Biochemist: The target is a putative transcriptional regulator from Caldisphaera: MSQDKCELTQNLWEKLAKKWTLAVVYNLGKSNGSGFNELKNNIGNISPSSLVERLTELESMGIIKREVIPNKPPRVLYKLTKKGEELYNILDQLVSWYLKNSEVIIGNKEIA

The starting nanobody is: EVQLVESGGGLVQAGGSLRLSCVASGIDISDDALAWYRQPPGNERDWVATIYEDETDYADSVKGRFTVSRDNAKNTLYLQMNSLEPEDTATYYCWDINYYIWGQGTLVTVSS

Backbone model:
Amino acid sequence: MSQDKCELTQNLWEKLAKKWTLAVVYNLGKSNGSGFNELKNNIGNISPSSLVERLTELESMGIIKREVIPNKPPRVLYKLTKKGEELYNILDQLVSWYLKNSEVIIGNKEIA
Amino acid sequence: EVQLVESGGGLVQAGGSLRLSCVASGIDISDDALAWYRQPPGNERDWVATIYEDETDYADSVKGRFTVSRDNAKNTLYLQMNSLEPEDTATYYCWDINYYIWGQGTLVTVSS
């Protein structure tokens, strides 16, 4: 791996390895858009301020987008972009790998 | 029309207190995550405090001095600011996270 590629991948890990970041992407990939409260509740122990920060960062990276639903009053949904869907597909493979290998970690409970 | 209107800003001496209000119209804020941000002169907008249900969180710089609260019957968010310092000088904005709506701001100036 070239020195430039090593530096770029280290920066990538620092951005993506923040707590909750991948959980946000994964939860949005399992839905067809989520509002703030739904997303917070699906992730669980994330504070509102942490969720705002993660959403802002992911939007700035082009991984998610805000979509305004024309209601009275209007509602905001968060969705994956095409780039975000590609990341979700990688994460889904990681989750599948973990589930296949998790019997030692979480006991012998079958998921399906 | 959906609006958030901040008030209560002004000039105050260091060590003093102010209470900011943010009145919402056109929406019901009872189930929303709400936040206060501030923008010091010549600087970016910084997070101050967030409230969701009974959960509150504060930036380290204001923890112990500021208290966020709300009165759902009055559709109003509050920020009680005690022990004010010159570094607290900023325009303060309220934000409804769920509707992605910002107020226009109220100026707080803390003199030494």
């Amino acid at each position: 791996m070239s020195q430039d590629k090593c530096e770029l991948t280290q920066n990538l890990w620092e951005k993506l390895a923040k707590k909750w970041t991948l959980a946000v992407v994964y939860n949005l990939g399992k839905s067809n858009g989520s509002g703030f409260n739904e997303l917070k509740n699906n992730i669980g122990n994330i504070s509102p301020s942490s969720l705002v920060e993660r959403l802002t960062e992911l939007e700035s990276m082009g991984i998610i987008k805000r979509e305004v639903i024309p209601n009275k009053p209007p509602r905001v949904l968060y969705k994956l972009t095409k780039k975000g869907e590609e990341l979700y597909n990688i994460l889904d493979q990681l989750v599948s790998w973990y589930l296949k290998n998790s019997e030692v970690i979480i006991g012998n409970k079958e998921i399906a | 029309e959906v609006q958030l209107v901040e008030s209560g800003g002004g000039l105050v001496q260091a060590g003093g207190s102010l209470r900011l209000s943010c009145v919402a119209s056109g929406i019901d804020i009872s189930d929303d995550a709400l936040a206060w941000y501030r923008q010091p002169p010549g600087n970016e907008r910084d997070w101050v405090a967030t409230i969701y249900e009974d959960e509150t969180d504060y930036a380290d710089s204001v923890k112990g001095r500021f208290t966020v609260s709300r009165d759902n019957a009055k559709n109003t968010l509050y920020l009680q600011m005690n022990s004010l310092e010159p570094e607290d000088t900023a325009t303060y904005y309220c934000w409804d996270i769920n509707y992605y709506i910002w107020g226009q701001g109220t100026l707080v100036t803390v003199s030494s």

Structural biologist: All structures and outcomes here come from prediction, so real binding may differ.

Biochemist: Numbering sequentially along each chain, take Y100W. The nanobody's Tyr100, in CDR3, hydrogen-bonds to and rests against the target's Arg66. Does this mutant show enhanced predicted affinity?

Structural biologist: No, greatly diminished, and it has no reliable docked position. Tryptophan is bulkier and lacks tyrosine's hydroxyl, so it may fit the arginine poorly.

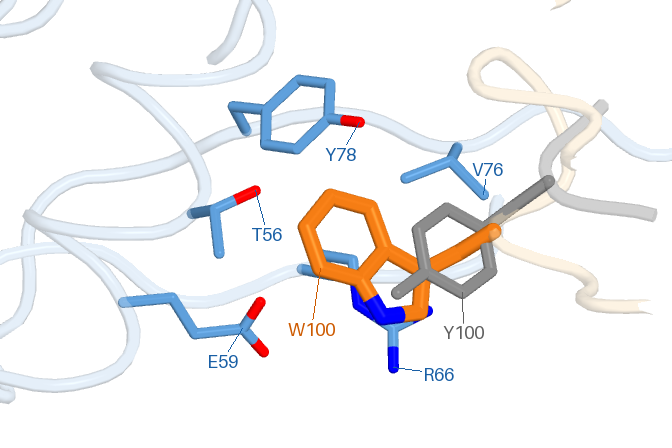
Y100W near Arg66, Val76 and Tyr78, with the old side chain gray, the new one orange and target residues blue. Only one of the repeated predictions is pictured each time, with dashes for its possible hydrogen bonds; a bond that most other predictions lack is treated as absent in the text.

Biochemist: Give me a call on A33I/D57F: keep, cut or indifferent? Ala33 in CDR1 touches the target's Phe36, and Asp57 in CDR2 hydrogen-bonds to its Ser49.

Structural biologist: Cut; predicted binding worsens sharply, and the placement becomes uncertain. Isoleucine could crowd Phe36, and phenylalanine cannot make that hydrogen bond. Either might be responsible.

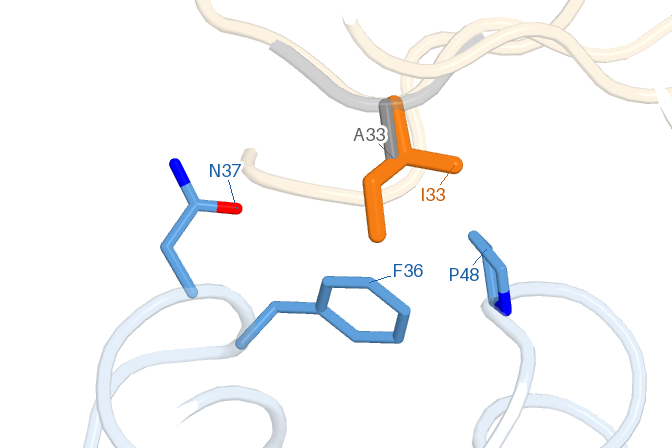
A33I overlaid on the baseline pose, near the target's Phe36, Asn37 and Pro48.

Biochemist: Is Y52R/D57F a downgrade? Besides replacing Asp57, it changes CDR2's Tyr52, which lies against the target's Asn37, Lys40 and Pro48.

Structural biologist: Yes, a large predicted downgrade, with no dependable complex. Arginine would put positive charge near Lys40, but D57F is present again, so the blame stays unassigned.

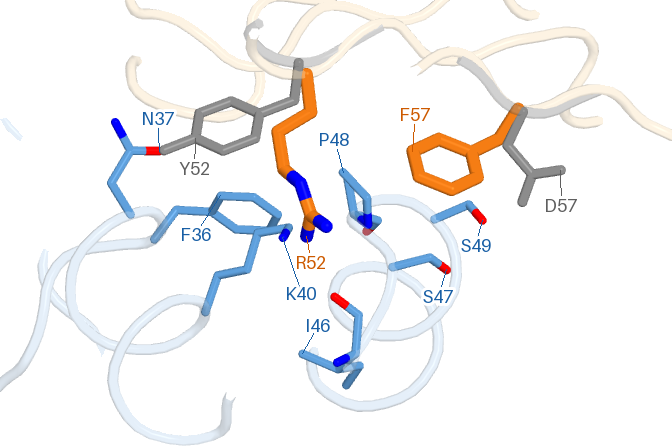
Y52R/D57F overlaid on the baseline pose, near the target's Lys40, Pro48 and Ser49.

Biochemist: Y100E puts an acid in place of the tyrosine that contacts the target's Arg66. Is affinity expected to rise?

Structural biologist: No, to fall steeply, and the docking is unresolved. An opposite charge looks attractive, but it apparently cannot replace the ring's fit.

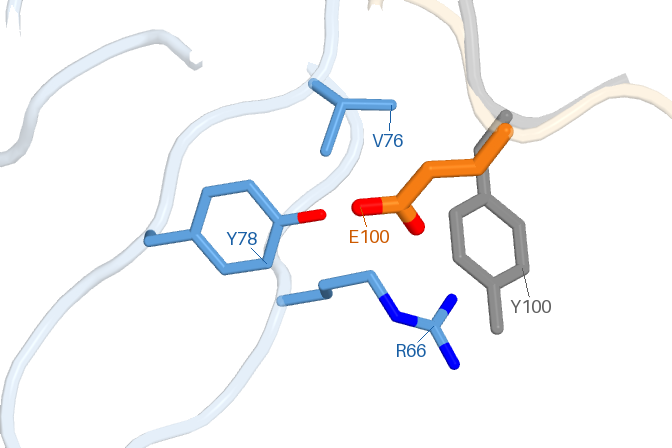
Y100E overlaid on the baseline pose, near the target's Arg66 and Tyr78.

Biochemist: What's your call on D57Q/Y99I? Asp57 bonds to the target's Ser49, and CDR3's Tyr99 leans on Pro73 and Pro74 in a target loop.

Structural biologist: Cut; modelled binding is far worse, without a settled orientation. Losing the carboxylate or putting a branched side chain by the prolines could each contribute.

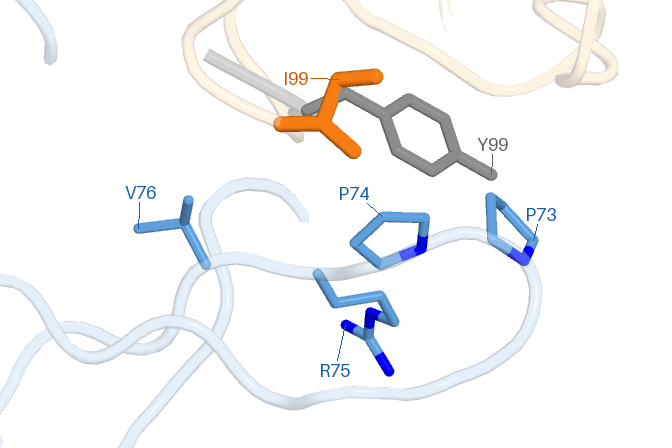
Y99I beside the target's Pro73, Pro74 and Arg75.

Biochemist: Asp32 in CDR1 has no consistent contact with the target. Should D32F count as a downgrade?

Structural biologist: Yes, a severe one in the prediction, which no longer places the nanobody reliably. The contacts don't explain it; perhaps the aspartate supports the loop's shape or complements nearby charge.

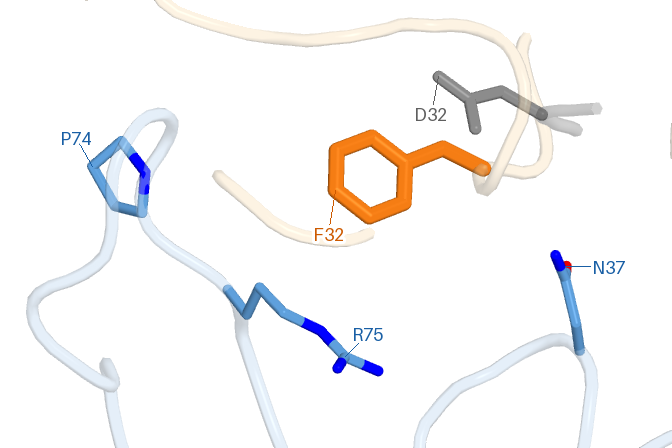
D32F near the target's Asn37, Pro74 and Arg75.

Biochemist: Does G26I/Y52I enhance predicted affinity? Gly26 in CDR1 only grazes the target's Pro73, while Tyr52 meets its Asn37, Lys40 and Pro48.

Structural biologist: No, it is much diminished, with no trustworthy binding geometry. Replacing glycine may strain CDR1, or isoleucine may fill the tyrosine's space badly.

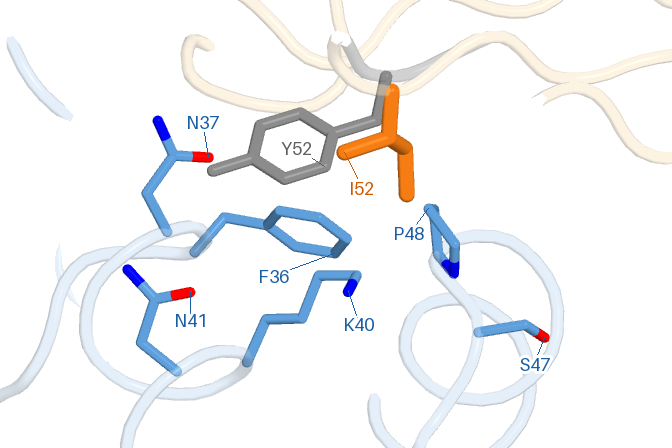
Y52I overlaid on the baseline pose, near the target's Asn37, Lys40 and Pro48.

Biochemist: Keep or cut N98D/Y99L? Asn98 in CDR3 hydrogen-bonds to the target's Asn37, and Tyr99 covers the two prolines.

Structural biologist: Cut; expected binding drops heavily, and no clear arrangement emerges. Aspartate gives up the amide's hydrogen-bond donor and leucine gives up the ring, but I can't separate their effects.

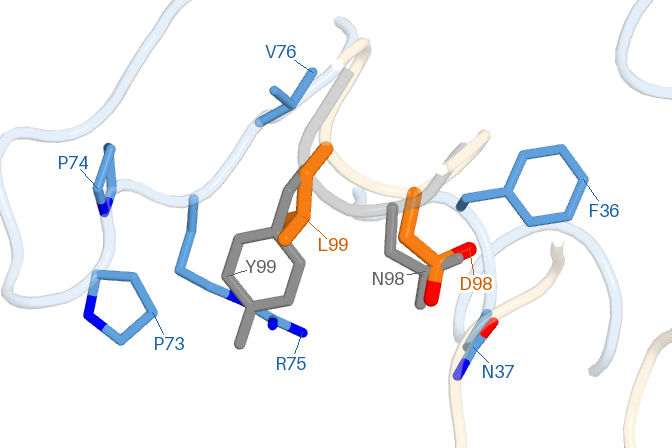
N98D/Y99L overlaid on the baseline pose, near the target's Asn37, Pro73 and Pro74.

Biochemist: And N98Y alone, replacing that partner of the target's Asn37: a downgrade?

Structural biologist: Yes, a major predicted downgrade, again with uncertain docking. The position probably suits a compact amide better than a large ring.

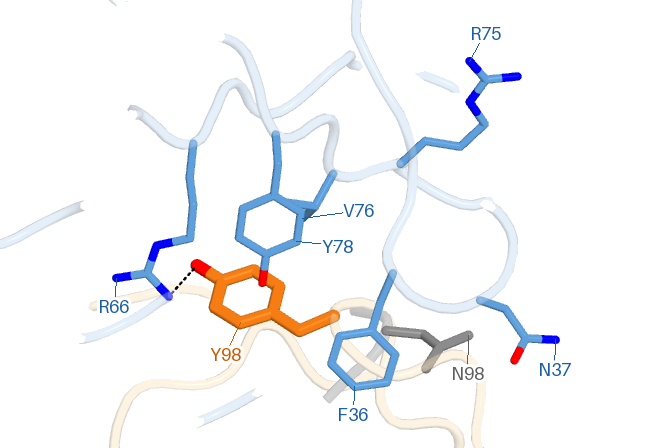
N98Y near the target's Phe36, Asn37 and Val76.

Biochemist: D57E lengthens the acid that bonds to the target's Ser49. Is the computed affinity enhanced?

Structural biologist: Yes, enhanced, and this becomes the baseline. Glu57 hydrogen-bonds to the target's Ser47 and to both the side chain and backbone of Ser49. The extra methylene probably brings the carboxylate within reach of more donors.

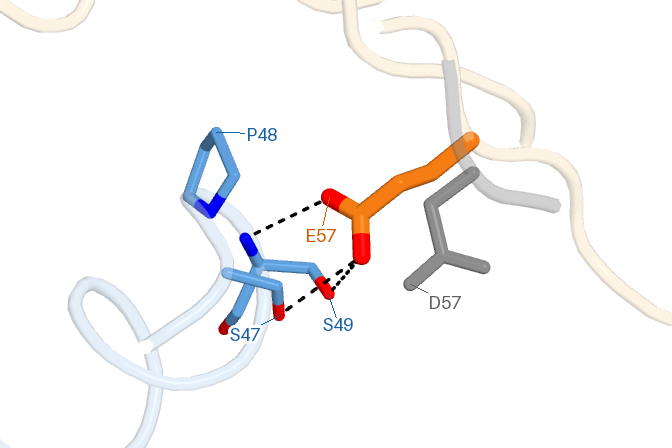
D57E beside the target's Ser47, Pro48 and Ser49.

Biochemist: With Glu57 in place, what's the call on Y100W? Tyr100 still bonds to and lies against the target's Arg66.

Structural biologist: Cut; predicted binding worsens. This time the complex holds together, and Trp100 rests on Arg66 without the hydrogen bond. That suggests tyrosine supplies something ring contact alone does not.

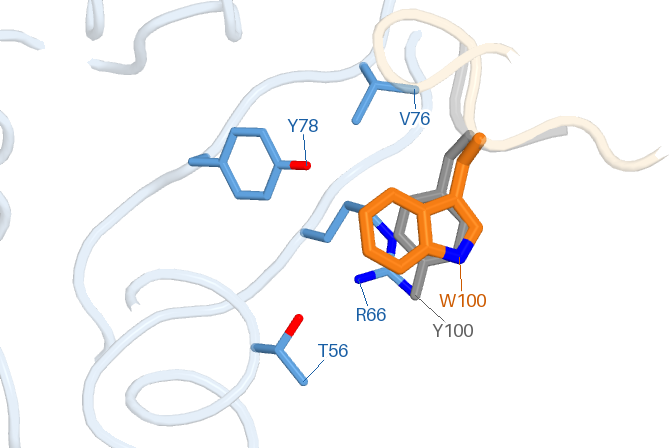
Y100W near the target's Thr56, Arg66 and Tyr78.

Biochemist: N98Y/Y100T changes the residues that bond to the target's Asn37 and Arg66. Is it a downgrade?

Structural biologist: Yes, a large one by prediction, with no credible placement. N98Y has already been costly alone, so this says little about threonine, though its hydroxyl has much less reach than tyrosine's.

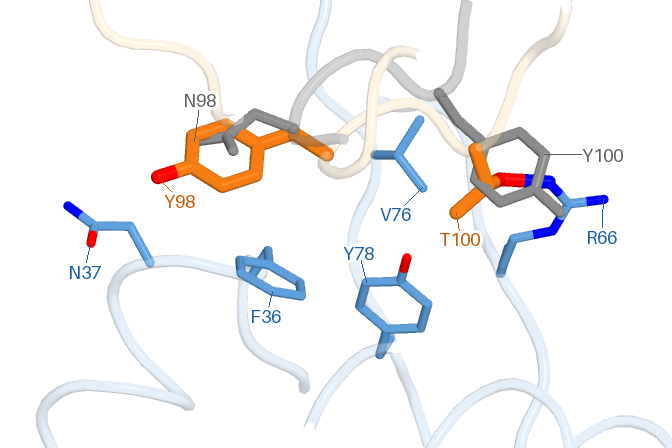
N98Y/Y100T near the target's Asn37, Arg66 and Val76.

Biochemist: E57D/Y100D shortens the acid at the target's Ser47 and Ser49 and replaces the tyrosine at its Arg66. Is affinity predicted to increase?

Structural biologist: No, it is diminished. Asp100 forms a salt bridge with Arg66, but Asp57 retains only one bond to Ser49. The reversion could account for the loss, so the salt bridge's worth is unclear. The contacts don't explain why Asp100 docks when Glu100 did not.

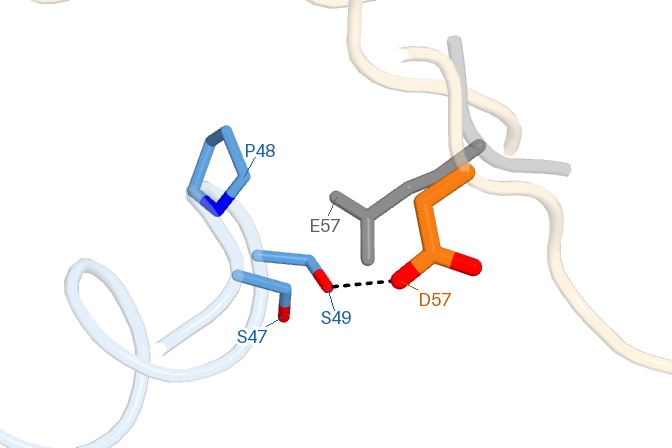
E57D beside the target's Ser47, Pro48 and Ser49.

Biochemist: Give me a call on Y99R, at the tyrosine lying on the target's Pro73 and Pro74.

Structural biologist: Indifferent; modelled binding is about flat, so the baseline keeps Tyr99. Arg99 trades the proline packing for a hydrogen bond to the backbone of Pro74. The two may roughly balance, and a ring seems dispensable here.

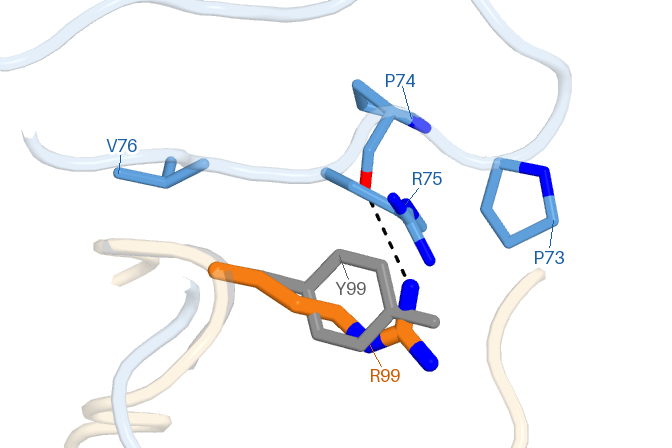
Y99R near the target's Pro73, Pro74 and Arg75.

Biochemist: Is E55D/Y100I a downgrade? Glu55 in CDR2 forms a salt bridge with the target's Lys40 and touches its Pro48, while Tyr100 holds its Arg66.

Structural biologist: Yes, a steep predicted downgrade, with the binding mode undefined. Aspartate may fall short of Lys40, and isoleucine offers Arg66 neither ring nor hydroxyl. Both explanations remain open.

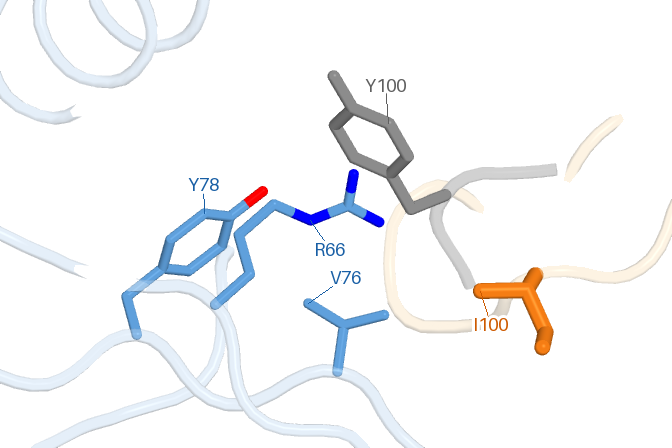
Y100I near the target's Arg66, Val76 and Tyr78.

Biochemist: Does D31S/E57Q raise expected affinity? Asp31 in CDR1 bonds through its backbone to the target's Asn37, and Glu57 engages the two serines.

Structural biologist: No, it falls greatly, and the docking is unreliable. Serine could in principle keep a backbone bond, while glutamine may accept hydrogen bonds less well than glutamate. Still, both swaps remove a negative charge, and neither is isolated.

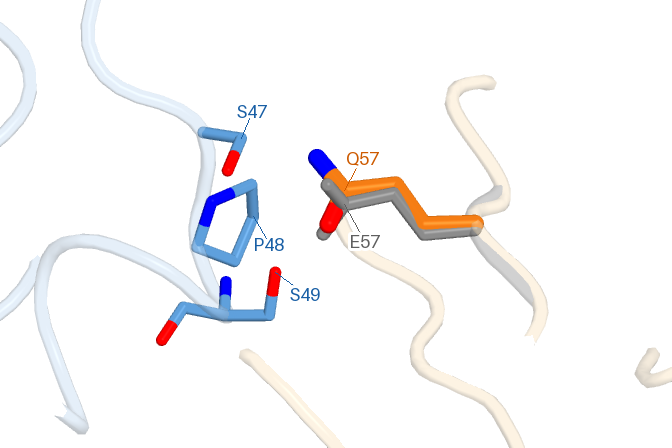
E57Q overlaid on the baseline pose, near the target's Ser47, Pro48 and Ser49.

Biochemist: Keep, cut or indifferent on T50I/Y52M? Thr50 in CDR2 touches the target's Pro48, and Tyr52 contacts its Asn37, Lys40 and Pro48.

Structural biologist: Keep; predicted binding improves greatly, and both swaps join Glu57 in the baseline. Ile50 packs against Pro48 and Ser49. Met52 retains the tyrosine's partners and adds the target's Phe36, although the nanobody's Ile97 loses touch with the target's Val52. A flexible, uncharged methionine beside a more hydrophobic neighbor may fill this patch better, but the credit belongs to the pair.

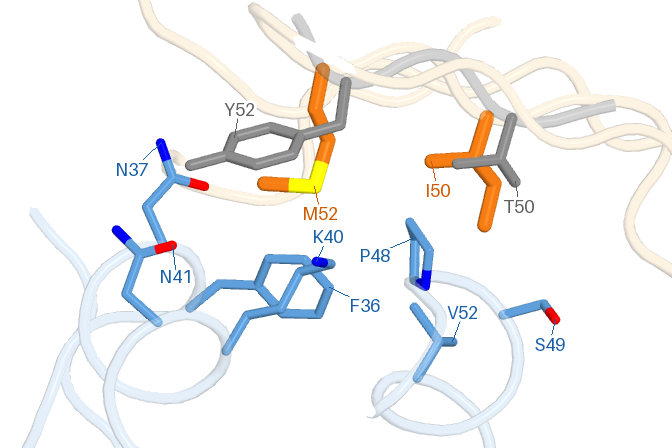
T50I/Y52M near the target's Phe36, Lys40, Pro48 and Ser49.

Biochemist: Should N98E/Y100R be considered a downgrade? In this baseline Asn98 only brushes the target's Phe36, Asn37, Arg75 and Val76, while Tyr100 keeps its hold on Arg66.

Structural biologist: Yes, a large predicted downgrade, despite new contacts. Glu98 bonds to the backbone of Phe36, packs against Phe36 and Val76, and uses its own backbone to bond to Arg66. Arg100 forms a salt bridge with the target's Glu59, but sits against the like-charged Arg66.

Elsewhere, the nanobody's Ile97 regains Val52, its Tyr99 exchanges Pro73 contact for bonds to Arg66 and Pro74, and its Glu57 loses Ser47. Charge repulsion and this rearrangement may outweigh the gains.

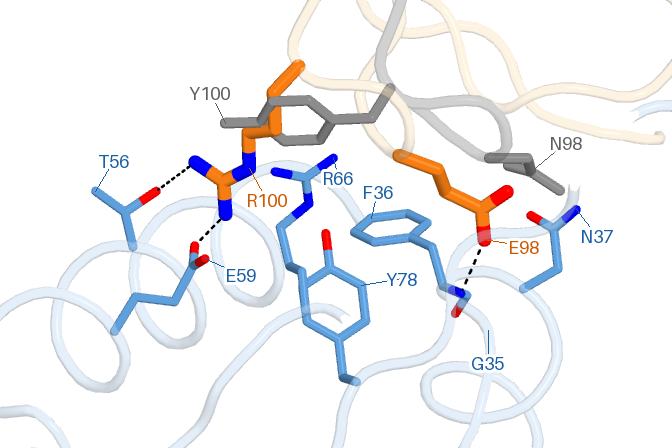
N98E/Y100R near the target's Phe36, Glu59 and Arg66.

Biochemist: Does I27G/Y99M enhance predicted affinity? Ile27 in CDR1 now just skims the target's Pro73, and Tyr99 rests on its Pro73, Pro74 and Arg75.

Structural biologist: Yes, enhanced, and both swaps are carried forward. Gly27 still only grazes Pro73, and Met99 packs against that proline alone. However, the nanobody's Asn98 gains contact with Arg75 and a backbone-to-backbone hydrogen bond with the target's Val76. Less bulk may let CDR3 settle against that strand, though I can't say which swap matters.

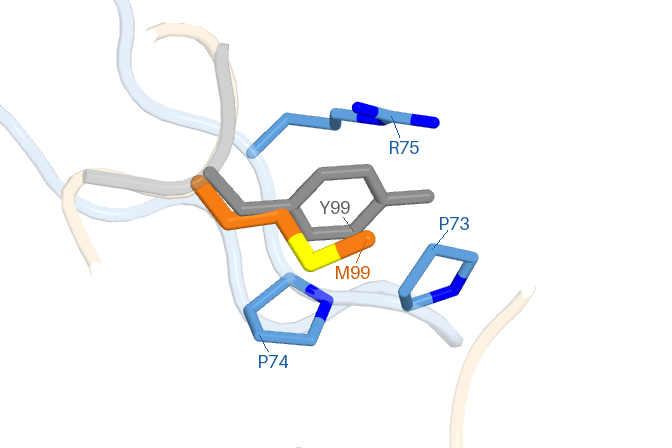
Y99M near the target's Pro73, Pro74 and Arg75.

Biochemist: Which design comes out best overall?

Structural biologist: The one carrying I27G/T50I/Y52M/D57E/Y99M. It has a confidently modelled interface and is predicted to bind far better than the start. Its sequence is: EVQLVESGGGLVQAGGSLRLSCVASGGDISDDALAWYRQPPGNERDWVAIIMEDETEYADSVKGRFTVSRDNAKNTLYLQMNSLEPEDTATYYCWDINMYIWGQGTLVTVSS

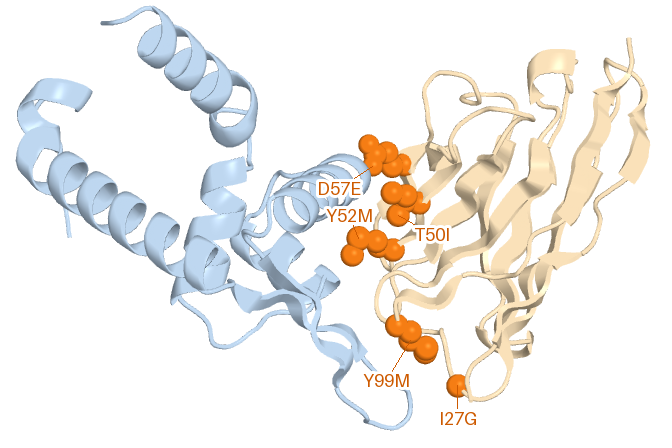
The whole final complex, with the target pale blue, the nanobody pale orange and side chains that differ from the start as orange spheres.

Biochemist: So what does this target want from a binder?

Structural biologist: The predictions favor hydrophobic packing bordered by well-placed polar groups. The nanobody's Ile50 and Met52 together cover the target's Phe36, Pro48 and Ser49. Its Ala33 and Ile97 also meet Phe36, its framework Trp47 meets Ser49, and its Trp95 meets Val52.

Around that, they favor glutamate at binder position 57 for the target's Ser47 and Ser49, and retain Glu55 for Lys40. The binder's Asp31 bonds through its backbone to Asn37, and its Asp32 ends up in a salt bridge with Arg75. In CDR3, they favor a compact asparagine at 98 for the target's Asn37 and Val76, and tyrosine at 100 for Arg66. Position 99 is more flexible, accepting arginine or, alongside Gly27, methionine.

The clearest things to avoid are large rings at binder positions 32 and 98, and tryptophan or glutamate at 100. Uncharged residues at 57 and positive charge near the target's Lys40 or Arg66 also look unfavorable, though that evidence comes only from paired swaps.